Scientist: The target is an SMI1/KNR4 family protein from Bacillales: MSWSNYERALILLEQNKEECDFVGERSELLIDKAEKELGIKFSKMYRHFLNSFGAGNFGSQEIYGVLQDDFENSSVPDAIWYTLTERKETGLPDKFLII

The starting antibody Fv, numbered sequentially along each chain, is: VH: EVQLVESGGGLVQPGGSLRLSCAASGFTFSKYAMNWVRQAPGKGLEWVGEIFTKAHKSTTHYAESVKGRFTISRDDSKNSLYLQMNSLKTEDTAVYYCAREFNVDDVLNGTLTNDGPWGQGTTVTVSS VL: DIVMTQTPLSLSVTPGQPASISCKSSQSVILLGLLTALNWVLQKPGQSPQRLIYEGSNRFSGVPDRFSGSGSGTDFTLKISRVEAEDVGVYYCMQDLDLQTFGQGTKLEIK

Colleague: Every structure and every effect on binding here is a computed prediction, not a measurement.

Scientist: Using H: and L: for the heavy and light chains and no prefix for the target, what does L:L32Y + L:A37L do?

Colleague: In CDR-L1, L:L32 rests against Y6 and L:A37 only grazes N5. Predicted affinity rises sharply, and this candidate becomes the reference. The tyrosine touches Y6, A9, L13, F49 and I63, while L:L37 sits against N5. Better filling of a largely hydrophobic surface probably helps, though neither change can take the credit alone.

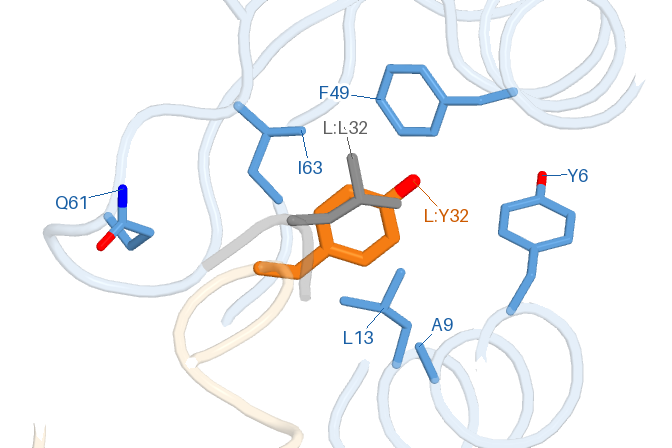
L:L32Y is shown with the old side chain gray, the new one orange, and target residues including Y6, L13 and F49 blue. In every panel, a dashed line is a polar contact in that particular model; only those that persist from model to model count as bonds in the text.

Scientist: What about L:Y32F + L:L37G?

Colleague: L:Y32 covers the patch around Y6 and F49, and L:L37 meets N5. The pair is expected to hurt badly. The antibody can no longer be placed reliably, so contacts offer no explanation, although glycine may loosen the loop.

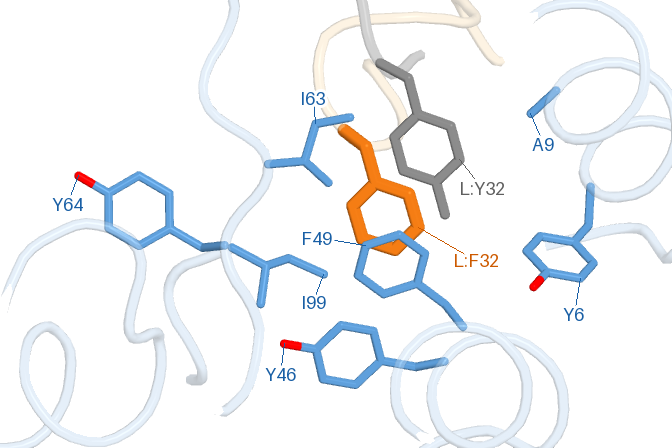
L:Y32F is shown with target residues including Y6, F49 and I63.

Scientist: How does L:L31W + L:L34G fare, in the same loop?

Colleague: L:L31 touches M1 and A9, and L:L34 lies against L12, L13 and F58. Predicted affinity falls steeply, and the binding geometry is uncertain. Tryptophan may crowd one site while glycine empties the other.

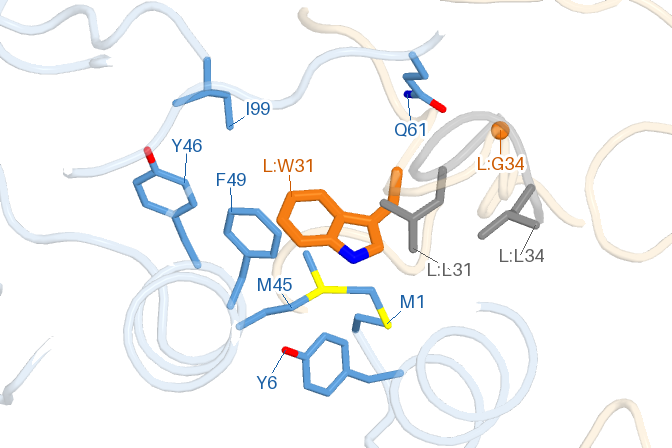
L:L31W + L:L34G is shown with target residues including M1, Y6 and F49.

Scientist: And L:L34W + L:L97F?

Colleague: L:L34 contacts L12, L13 and F58, while L:L97 in CDR-L3 shares a backbone hydrogen bond with M1. This is predicted to diminish binding greatly. No dependable arrangement of the complex emerges, so it is only a guess that one or both rings are too bulky.

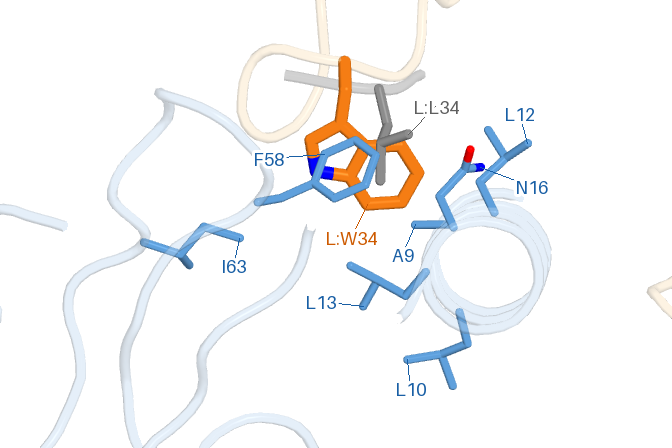
L:L34W is shown with target residues including L12, L13 and F58.

Scientist: What happens with L:L34V alone?

Colleague: Replacing that leucine beside L12, L13 and F58 is predicted to boost binding, and the valine joins the reference. It keeps those neighbors and adds A9. A compact, branched hydrophobic side chain seems to fit this spot better.

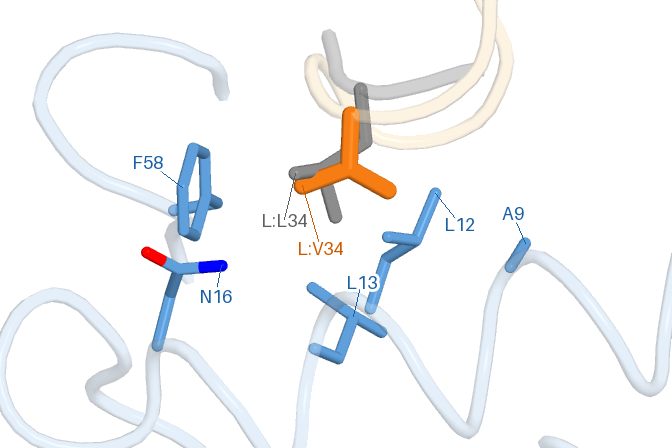
L:L34V is shown with the target's A9, L12, L13, N16 and F58.

Scientist: What comes of H:N103Y + L:L31V?

Colleague: H:N103 in CDR-H3 only brushes S4, and L:L31 spans M1 and A9. The candidate is expected to reduce affinity substantially. The tyrosine still hardly reaches S4, and the valine keeps M1 but loses A9. That shorter reach may matter, despite new M1 contacts from L:L37 and L:L97, but the tyrosine could also be responsible.

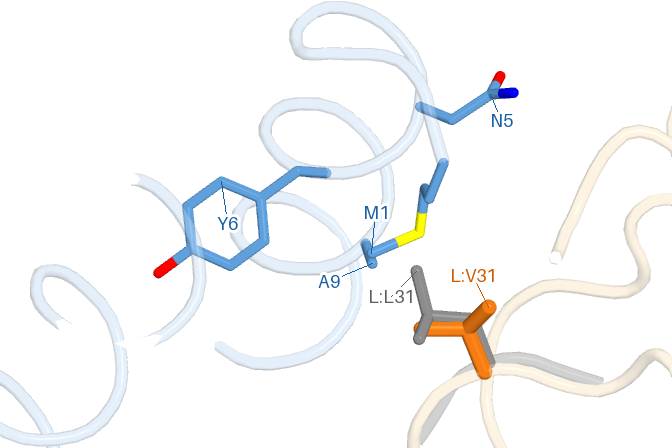
L:L31V is shown with the target's M1, N5, Y6 and A9.

Scientist: How about L:Y32F + L:L37V?

Colleague: L:Y32 lies among Y6, A9, L13, F49 and I63, with L:L37 against N5. Predicted affinity falls a long way. Both new residues keep the same partners, so their contacts do not explain the drop. The tyrosine's hydroxyl, the leucine's length or both may be important.

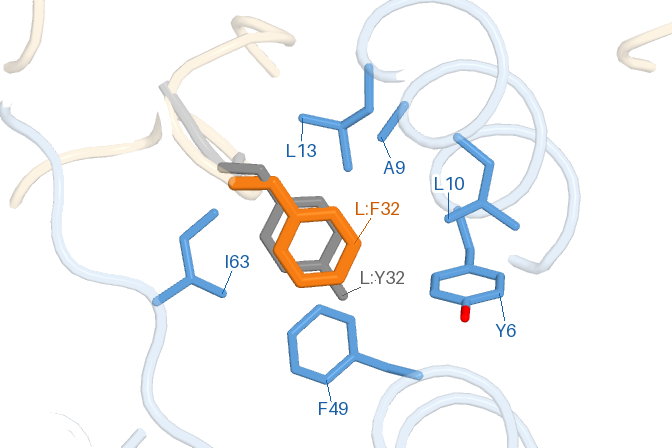
L:Y32F is shown with target residues including Y6, L13 and F49.

Scientist: What does L:E55D do in CDR-L2?

Colleague: L:E55 lies along R8 and forms a salt bridge with it. The change is predicted to be harmless but no real gain, so the reference keeps glutamate. Aspartate gives up the packing yet holds the salt bridge, and H:F102 now touches R8. The charge may count for more than the length.

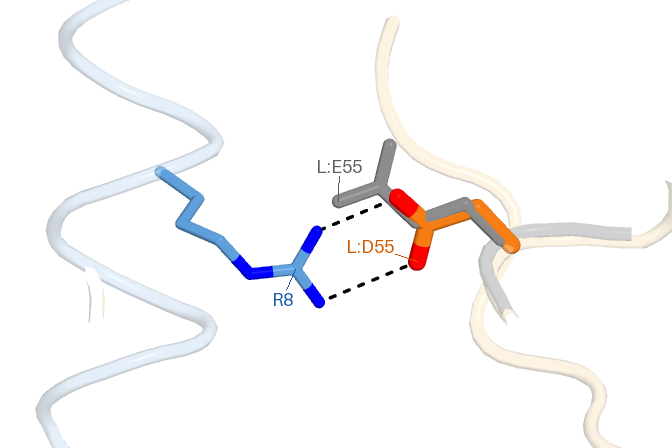
L:E55D is shown with the target's R8.

Scientist: And H:K57D + H:F102M?

Colleague: H:K57 in CDR-H2 sits against K44, bringing positive charges together, and H:F102 in CDR-H3 skims S4. The pair is expected to enhance affinity and becomes the reference. The aspartate forms a salt bridge with K44, H:M102 makes a backbone hydrogen bond to S4, and H:V104 settles against S4 too. Turning repulsion into attraction is a plausible reason, though the methionine's share cannot be separated.

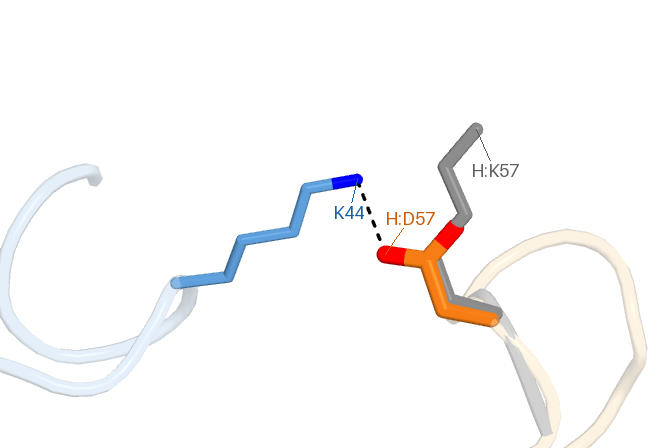
H:K57D is shown with the target's K44.

Scientist: Where does L:Y32W + L:L37P land?

Colleague: L:Y32 occupies the patch around Y6 and F49, and L:L37 leans on N5. This is predicted to be very harmful. Tryptophan keeps the tyrosine's partners and adds L10, but proline scarcely reaches N5, and H:V104 loses its packing against S4. Proline may distort the loop, or the larger ring may shift the antibody.

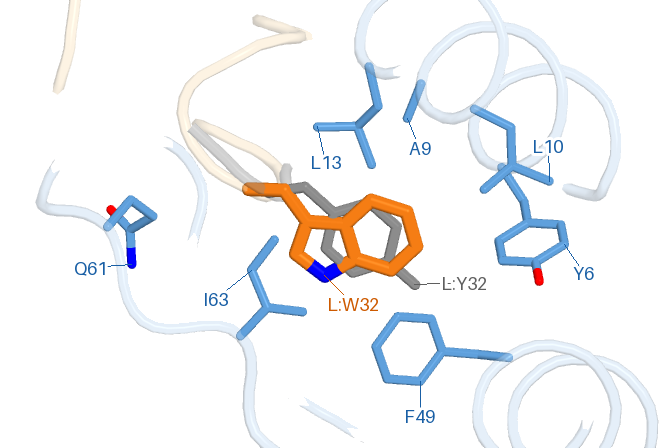
L:Y32W is shown with target residues including Y6, L10 and F49.

Scientist: What about H:H56Y + H:E101K?

Colleague: H:H56 in CDR-H2 rests on W3, while H:E101 in CDR-H3 has only a glancing contact with S2. Predicted affinity falls sharply. The tyrosine keeps W3 and hydrogen-bonds to E7, but the lysine finds no lasting partner on the target. H:F52 also loses W3, and H:V104 its backbone hydrogen bond to S4. The larger ring or the charge reversal may unsettle these neighbors.

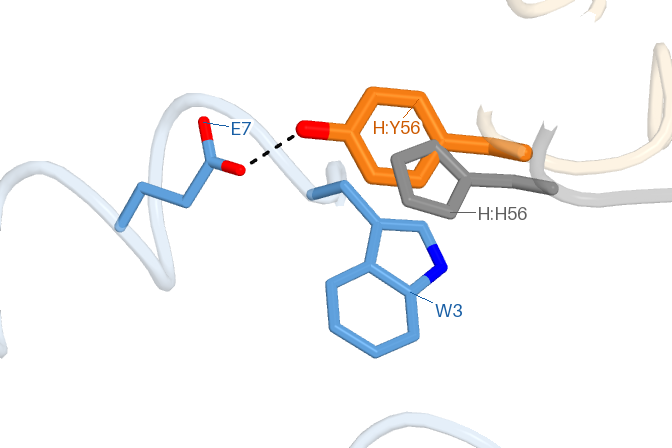
H:H56Y is shown with the target's W3 and E7.

Scientist: How does L:V34E + L:L97F compare?

Colleague: L:V34 nestles among A9, L12, L13 and F58, and L:L97 now only grazes M1. The candidate is expected to hurt severely. Glutamate retains only F58, the phenylalanine gains nothing at M1, and some packing on S4 and R8 disappears elsewhere. A charge in a hydrophobic patch is probably costly, although L:L97F may contribute.

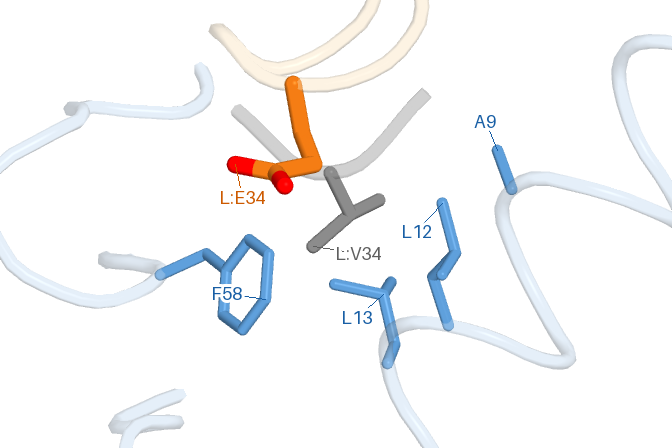
L:V34E is shown with the target's A9, L12, L13 and F58.

Scientist: What is the effect of L:D96Q in CDR-L3?

Colleague: L:D96 holds N5 through backbone and side-chain hydrogen bonds. Predicted affinity stays about level, and the reference is unchanged. Glutamine loses the backbone bond but still hydrogen-bonds to N5, suggesting that a neutral polar group can serve here.

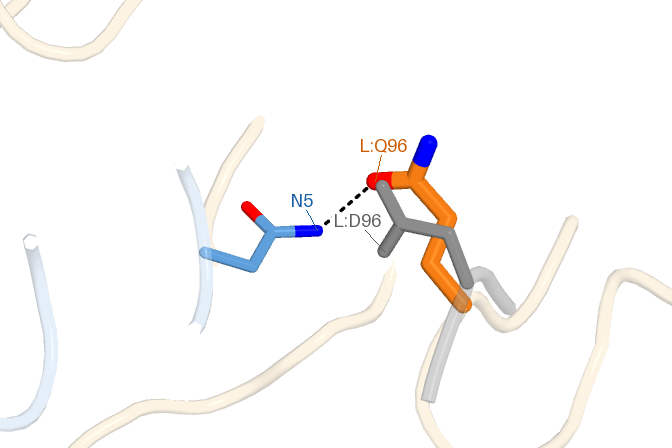
L:D96Q is shown with the target's N5.

Scientist: And L:L31V + L:E55Q?

Colleague: L:L31 touches M1 and A9, and L:E55 pairs with the charge of R8. These changes are predicted to diminish binding. Valine again loses A9, while glutamine stays against R8 without a salt bridge. Either loss could account for the decline.

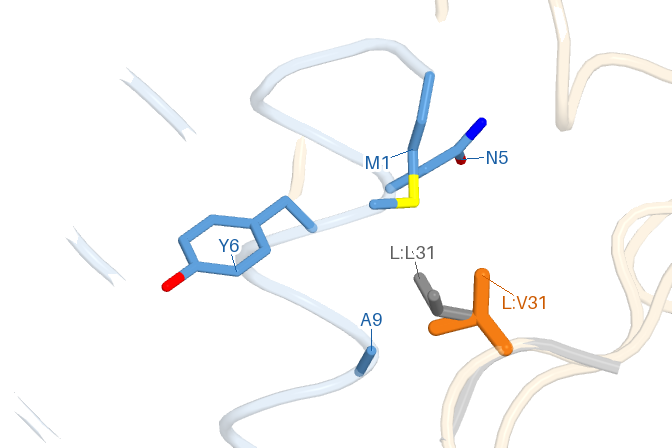
L:L31V is shown with the target's M1, N5, Y6 and A9.

Scientist: What does H:H56M do?

Colleague: Replacing the histidine that rests on W3 is expected to reduce affinity. Methionine touches W3 and K44, and H:A55 gains a backbone hydrogen bond to K44. However, H:F52 loses W3 and H:M102 loses its bond to S4. Histidine may keep the surrounding loops better positioned.

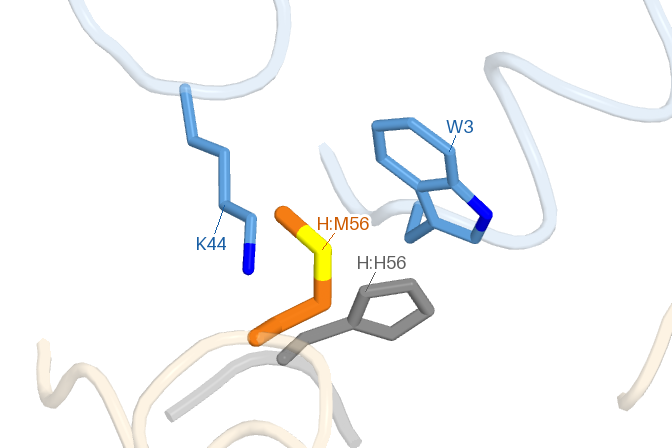
H:H56M is shown with the target's W3 and K44.

Scientist: Which candidate ranks highest overall?

Colleague: The one carrying L:L32Y + L:L34V + L:A37L + H:K57D + H:F102M. Its predicted binding is far better than the start's, and its interface is modelled with confidence. Its sequence is: VH: EVQLVESGGGLVQPGGSLRLSCAASGFTFSKYAMNWVRQAPGKGLEWVGEIFTKAHDSTTHYAESVKGRFTISRDDSKNSLYLQMNSLKTEDTAVYYCAREMNVDDVLNGTLTNDGPWGQGTTVTVSS VL: DIVMTQTPLSLSVTPGQPASISCKSSQSVILYGVLTLLNWVLQKPGQSPQRLIYEGSNRFSGVPDRFSGSGSGTDFTLKISRVEAEDVGVYYCMQDLDLQTFGQGTKLEIK

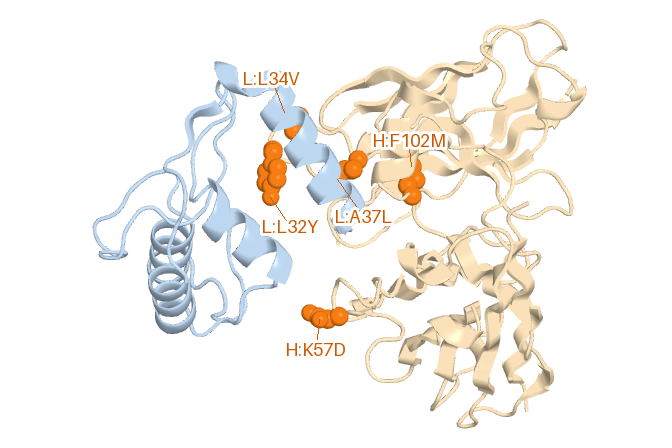
The final complex is shown with the target pale blue, the antibody pale orange and side chains that differ from the start as orange spheres.

Scientist: So what does this target want from a binder?

Colleague: The predictions favor a CDR-L1 that fits the target's hydrophobic face closely. That means tyrosine at L:32 against Y6, F49 and I63, a compact valine at L:34 against L12, L13 and F58, and leucines at L:31, L:35 and L:37 covering M1, N5 and A9 between them.

Around that core, they favor acidic residues at L:55 and H:57 opposite R8 and K44, and a hydrogen-bonding side chain at L:96 for N5. H:F52 and H:H56 hold W3, H:M102 and H:V104 make backbone hydrogen bonds to S4, and H:V107 and H:L108 cover R8 and I11.

They disfavor replacing histidine at H:56. On evidence from paired changes only, they also disfavor glycine, tryptophan or glutamate at L:34, other aromatics at L:32, shorter residues at L:31 or L:37, phenylalanine at L:97 and a positive charge facing K44. An added contact tends not to pay when neighboring residues lose theirs.